Interviewer: The target is an immunity MXAN-0049 domain-containing protein from Cystobacterineae, possibly just one domain of it: MAGAGRTPVVHVKLAILLLELAPSDVQLHPVDITGCPDEYLILVATRLVRCIDDAATEEVRYWMPEDERPDKLGQYRSVFGMKLDPSRVGDAKVFRTWGWPVALIVSEDIKVALERARATGAEFEEV

The starting design is an 84-residue minibinder: QPSSDWYVLQFRRKLPSGRELWLNPQPRRKLSLREMREYVAALKEYLAEVKAEADLDDEDDDETITFLEPRIERWERKARRAAQ

Predicted complex (target, then binder):
């Protein structure tokens, strides 16, 4: 499925928890899947935050003019070992990083809540 | 004590082969050569699935391919070095 990393399909229990904890940061949409329409939702993280710390991040590559993608200039072509600058995050609890929207970021209190709820398909990497 | 207030959240996906994939393994310890090879195999399987169904004008498919290919290359290099 194209775009699976940017609009994940999540179990309703996880979706409700995210909506409860960060209602202004997420949108949930119904999934058109025959056989299980009430168990899963499409998660859209609506906040976009410019907070990647290039100096602390293990490796970054940028889109360059010779790539012939003027719409992407100033954005990341790849990011490895991402680290964030916490002073840039503000009050967001669930968000995508500007320039690298494949990354879905959550606050520690949301991570803890998801772990407490035994969200067994979820994995977390410190940034 | 956590070293960060922030985390990348990913969901594990089951691939047609039965392999499980997440895009950034968190290295709490050094991965063994076998673990590196299994991760590379899972990334390659996912890339093949995306390419088989890709619409080349779809930016989301292009972004996924652009994300996966450098990761496969990087981890293949790590595995080759570990095999020395």

How does it sit?

Designer: Its first strand makes backbone hydrogen bonds with two target segments, around Leu104 and Glu125, while binder Trp6, Val8, Leu9 and Phe11 pack against mostly hydrophobic residues. Its second helix rests on the target's Trp63, Phe80, Trp100 and Val102, flanked by salt bridges. All structures and binding effects here are model predictions, not experimental findings.

Interviewer: Thr66, in that helix, touches target Trp63. Would Thr66Val strengthen the grip?

Designer: No, predicted binding stays roughly where it was. Valine keeps the contact, suggesting the hydroxyl matters little. The starting design remains the parent sequence, our best so far, which only an improvement replaces.

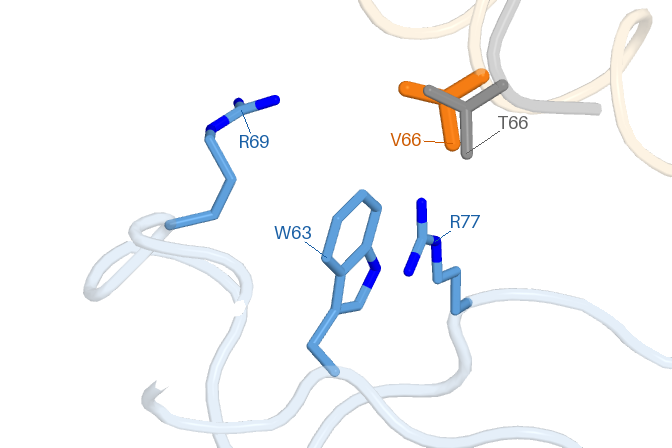
Thr66Val near target Trp63, Arg69 and Arg77, with the old side chain gray, the new one orange and target residues blue. Dashes in these pictures mark polar contacts in a single prediction; the text goes by what most predictions agree on, which may be fewer bonds.

Interviewer: Strand residue Leu9 packs against target Leu104, Val106, Ala122 and Phe124, and loop residue Arg12 bonds to target Gly121 through the backbone. Is Leu9Ile/Arg12Phe likely to hurt?

Designer: Yes, the model says it does. The backbone bonds survive and Phe12 leans on Gly121, but Ile9 loses Val106. Isoleucine's earlier branching may fit less well, though either change could be responsible.

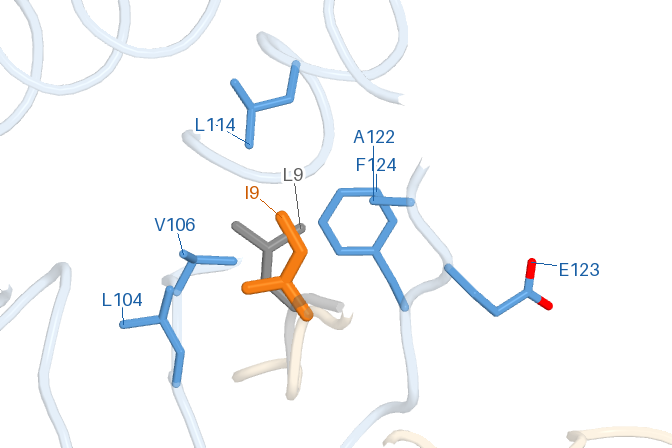
Leu9Ile among target Leu104, Val106, Ala122 and Phe124.

Interviewer: Gln10, on the strand, pairs with the backbone of target Glu123. Which binds more strongly, Gln10Asn or the parent sequence?

Designer: Neither; they look equivalent in the prediction. The bond remains, and presumably needs no particular side-chain length.

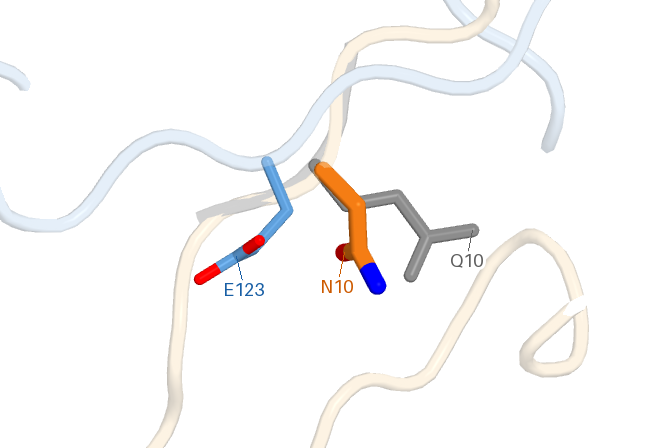
Gln10Asn beside target Glu123.

Interviewer: Helix residues Arg71 and Arg74 both touch target Phe80. Arg71 also bonds to the target's Val79 backbone, and Arg74 makes salt bridges with its Glu58 and Glu59. Say we engineer in Arg71Tyr/Arg74His. Gain, loss or no real change?

Designer: No real change is predicted. Those polar links disappear, but both rings pack on Phe80, which may compensate.

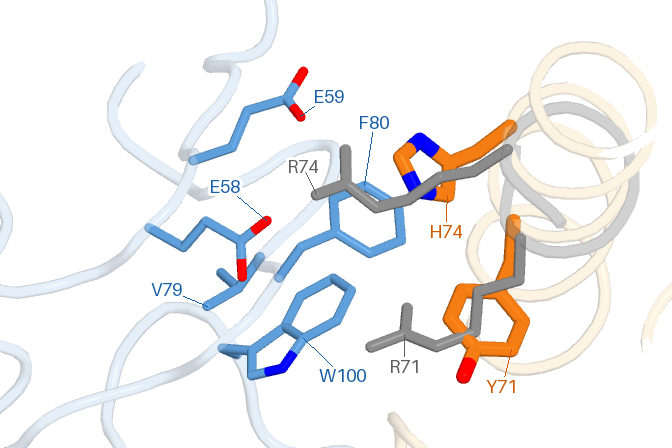
Arg71Tyr/Arg74His near target Glu58, Glu59, Val79 and Phe80.

Interviewer: Loop residue Asp5 pairs with the backbone of target Glu108 despite their like charges, and helix residue Asp60 bonds to the backbone of target Gly3. Would Asp5Glu/Asp60Glu mature affinity?

Designer: No, computed affinity stays flat. Glu5 keeps its bond and escapes the close charge pairing, while Glu60 only grazes target Gly5, Arg6 and Thr7. Small effects may cancel.

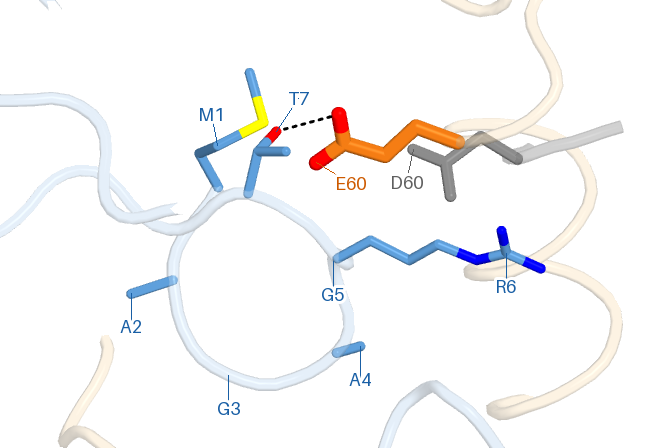
Asp60Glu near target Gly3, Gly5, Arg6 and Thr7.

Interviewer: On the strand, Tyr7 contacts target Glu108, Lys111 and Phe124 through Glu126. On the helix, Glu63 forms a salt bridge with target Arg6. Would Tyr7Asn/Glu63Arg tighten binding?

Designer: No, modelled binding is about the same. Asn7 packs less widely but keeps a backbone bond to target Val106 and adds a hydrogen bond to Glu108. Arg63 touches Arg6 despite the like charge. Neither original side chain seems essential.

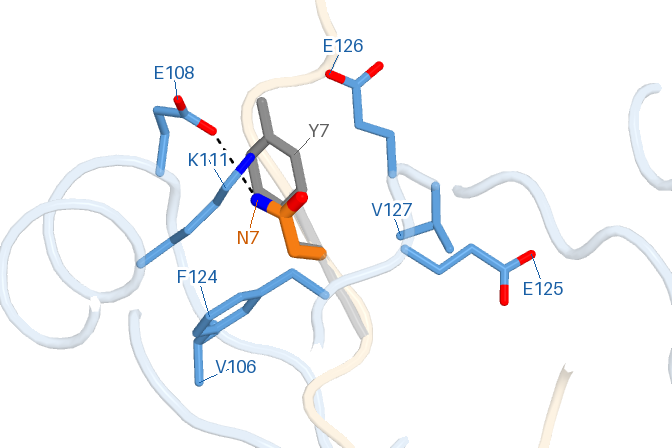
Tyr7Asn near target Val106, Glu108, Lys111 and Phe124.

Interviewer: Arg13, on the second strand, has no lasting target contact. Is Arg13Glu likely to do harm?

Designer: No, the predicted interaction stays much the same. Glutamate only brushes target Gly3 and Ala4, so this position is probably too peripheral for its charge to count.

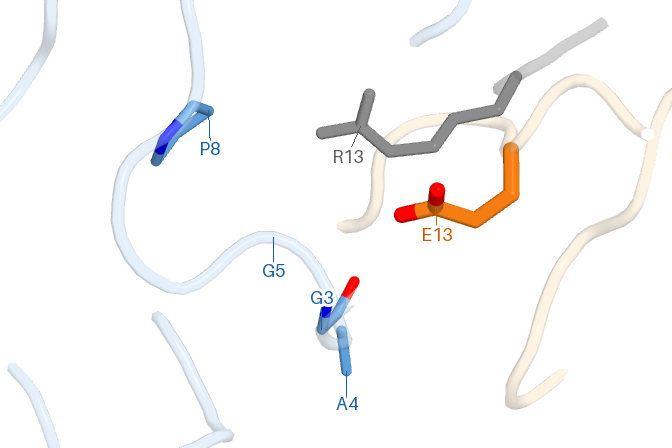
Arg13Glu near target Gly3 and Ala4.

Interviewer: Helix residue Pro70 lies just within reach of target Arg61 and Phe80. How does Pro70Tyr rank against the parent sequence?

Designer: The parent sequence is predicted to bind more strongly. Tyrosine bonds to Arg61 and packs on target Ser78, but binder Arg71 loses its hold on target Val79 and Phe80. The bulky ring may disturb how the helix sits.

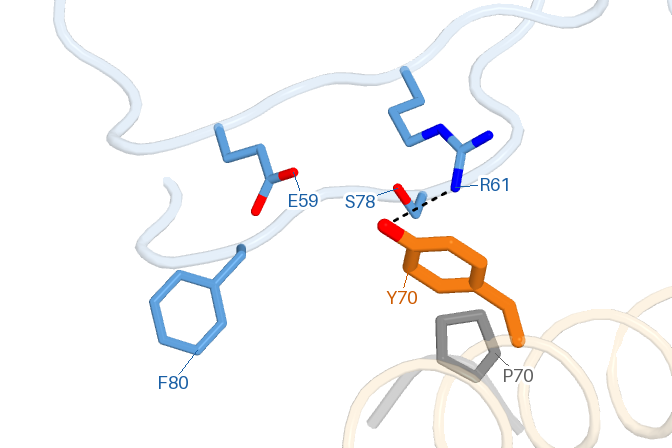
Pro70Tyr among target Glu59, Arg61, Ser78 and Phe80.

Interviewer: Arg12 has its backbone bond to target Gly121, and helix residue Asp62 forms a salt bridge with target Arg69. With Arg12His/Asp62Leu, gain, loss or neither?

Designer: Neither, by the prediction. His12 adds a bond to Gly121, while Leu62 makes no stable contact and the first strand loses some packing. These may offset each other.

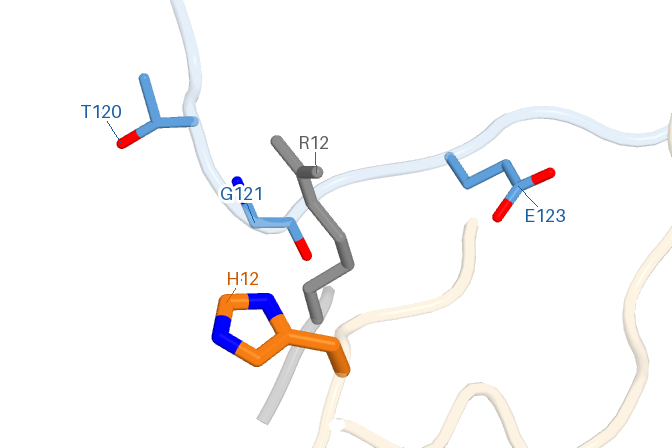
Arg12His near target Thr120, Gly121 and Glu123.

Interviewer: In the loops, Pro16 has no steady target contact and Trp22 rests on target Glu123. Would Pro16Arg/Trp22Asn count as affinity maturation?

Designer: Yes, predicted affinity improves, and this candidate becomes the parent sequence. Asn22 hydrogen-bonds to Glu123, plausibly suiting that acid better than a large ring does. Arg16 makes no steady contact, but the changes come together, so neither can take sole credit.

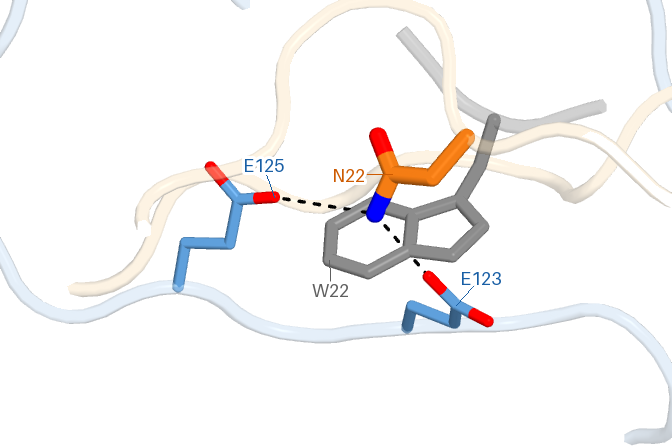
Trp22Asn near target Glu123 and Glu125.

Interviewer: Arg74 still contacts target Glu58, Glu59 and Phe80, and nearby binder Arg77 skims Glu59. Would Arg74Ser/Arg77Gln improve the grip?

Designer: No, computed binding hardly moves. Ser74 retains only Phe80, and Gln77 has no lasting contact. The salt bridges appear dispensable, perhaps because water competes for those charges.

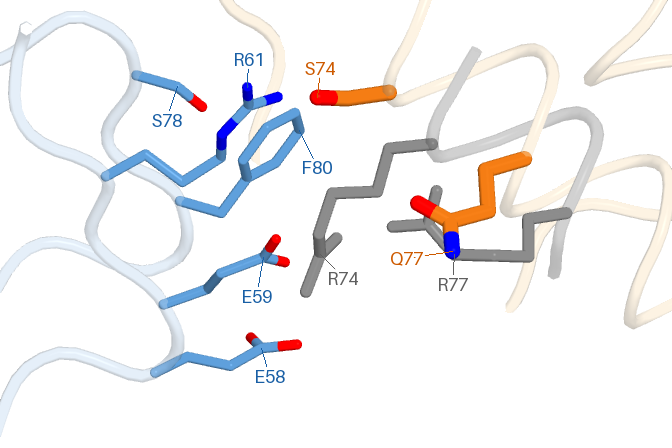
Arg74Ser/Arg77Gln near target Glu58, Glu59 and Phe80.

Interviewer: Asp5 remains beside target Glu108, and Arg12 now also forms a salt bridge with target Glu123. Is Asp5Asn/Arg12Lys likely to hurt?

Designer: No, the modelled interaction holds level. Lysine preserves the bridge. Asn5 removes the like-charge pairing and bonds to target Glu126, but the contacts don't explain why that brings no gain.

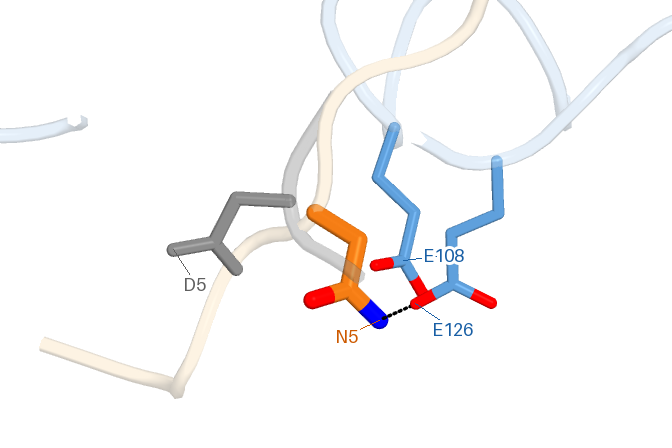
Asp5Asn near target Glu108 and Glu126.

Interviewer: Pro70 now rests against target Ser78. Which is stronger, Pro70Asn or the parent sequence?

Designer: They are predicted to be equivalent. Asparagine keeps Ser78 and bonds to the backbone of target Arg77, while binder Arg71 loses its bond to target Val79. This smaller residue seems easier to accommodate than tyrosine.

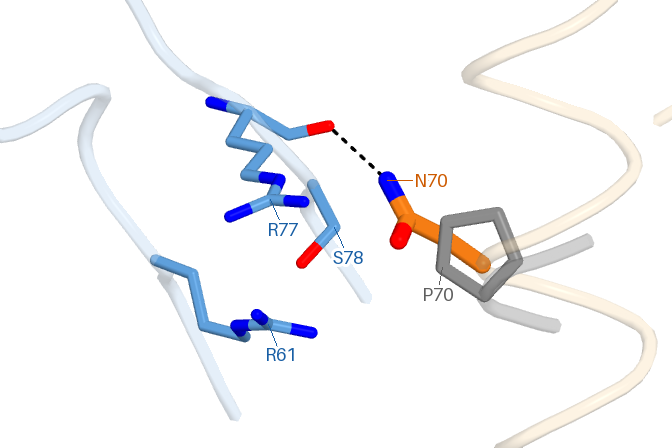
Pro70Asn near target Arg61, Arg77 and Ser78.

Interviewer: Strand residue Trp6 packs against target Leu84, Val89, Phe95, Ile105 and Ser107. Say we make Trp6Lys. Gain, loss or no real change?

Designer: No real change is expected. Lysine loses Val89 but keeps the rest, along with a backbone bond to target Val127. Its long hydrocarbon stem may partly stand in for the ring.

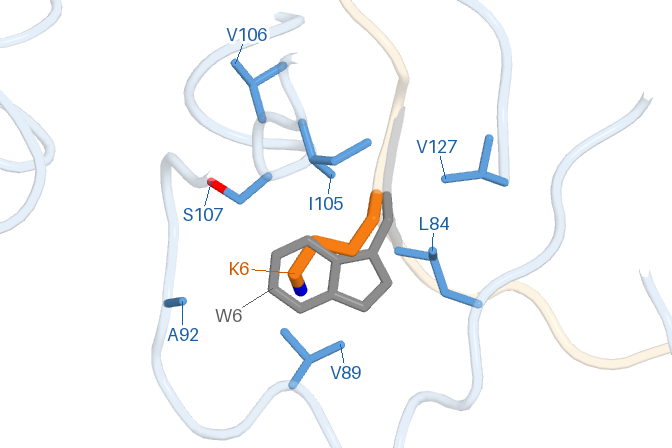
Trp6Lys near target Leu84, Val89, Ile105 and Val127.

Interviewer: Thr66 touches target Trp63, and Arg77 grazes target Glu59. Is Thr66Leu/Arg77Lys affinity-maturing?

Designer: No, predicted affinity is flat. Leu66 keeps Trp63 and also reaches target Lys72, while Lys77 has no stable contact. Extra hydrophobic bulk here apparently adds little.

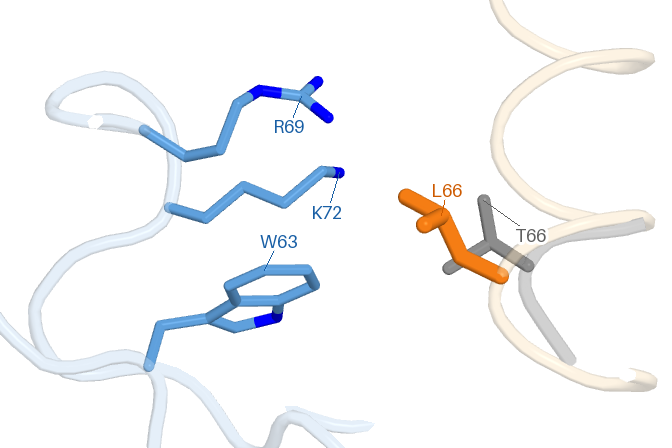
Thr66Leu near target Trp63, Arg69 and Lys72.

Interviewer: Loop residue Pro25 makes no consistent target contact, and Pro70 sits on target Ser78. Would Pro25Trp/Pro70Lys strengthen binding?

Designer: No, the predicted grip is far weaker, and the model cannot place the binder with confidence, so there are no contacts to interpret. Lysine might be repelled by target Arg61 and Arg77, or replacing Pro25 might unsettle its loop. Both are guesses.

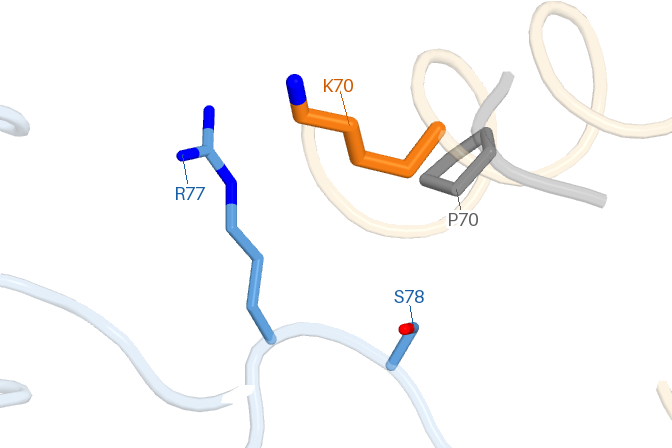
Pro70Lys near target Arg77 and Ser78.

Interviewer: Arg74 has its salt bridges to target Glu58 and Glu59 and its packing on target Phe80. Is Arg74Tyr likely to hurt?

Designer: No, it is predicted to help greatly, and this candidate becomes the parent sequence. Tyrosine packs on Phe80 and Glu58 and hydrogen-bonds to Glu58. Histidine and serine, each in a paired change, kept only Phe80, so the benefit may come from a ring long enough to engage both.

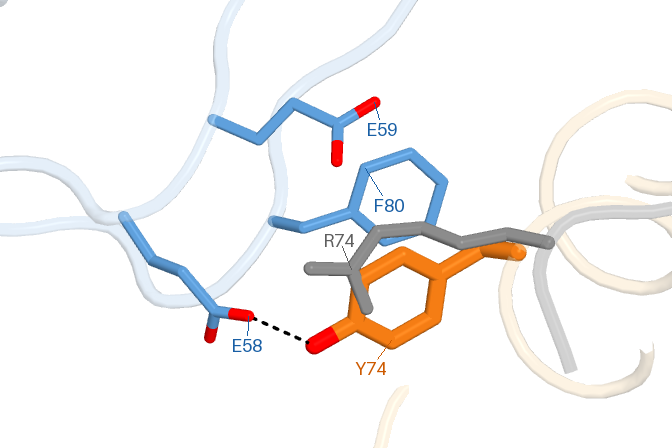
Arg74Tyr near target Glu58, Glu59 and Phe80.

Interviewer: Arg71 bonds to the backbone of target Val79 and packs on target Phe80. How does Arg71Gln rank against the parent sequence?

Designer: The parent sequence binds more strongly in the prediction. Glutamine keeps Phe80 but loses the Val79 bond, and binder Gln26 loses a bond to the backbone of target Glu126. Earlier candidates gave up the Val79 bond without penalty, so glutamine may also offer Phe80 less surface than arginine or tyrosine does.

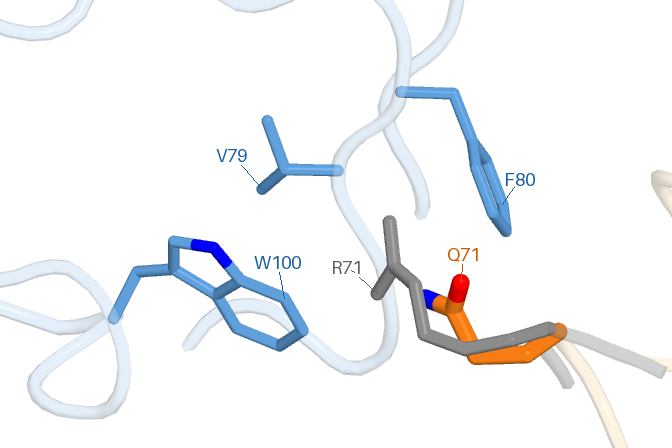
Arg71Gln near target Val79, Phe80 and Trp100.

Interviewer: Which design is best overall?

Designer: The one carrying Pro16Arg/Trp22Asn/Arg74Tyr, which has a confidently modelled interface and is predicted to bind far better than the start: QPSSDWYVLQFRRKLRSGRELNLNPQPRRKLSLREMREYVAALKEYLAEVKAEADLDDEDDDETITFLEPRIEYWERKARRAAQ

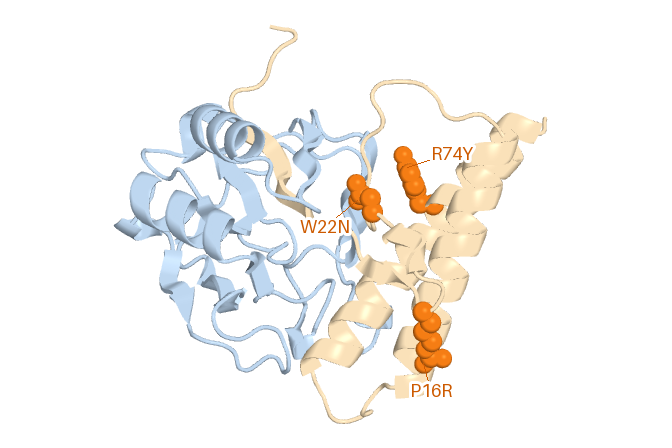
The final complex, with the target pale blue, the binder pale orange and side chains that differ from the start as orange spheres.

Interviewer: What does this target want from a binder?

Designer: The predictions favor a strand paired with the target's backbone, with hydrophobic Val8, Leu9 and Phe11 retained, although Val8 and Phe11 are never varied. Binder positions 6, 7 and 10 accept quite different or shorter side chains. Near target Glu123 and Glu125, they favor a small hydrogen-bonding residue, Asn22, seen only alongside Arg16.

On the helix, they favor a large side chain against target Phe80 at position 71, preferably the existing arginine, and most clearly tyrosine at 74, which joins aromatic packing with a bond to target Glu58. Position 70 does best kept small, and individual salt bridges appear negotiable. The changes to avoid, on these predictions, are Pro70Tyr, Arg71Gln and the pairs Leu9Ile/Arg12Phe and Pro25Trp/Pro70Lys.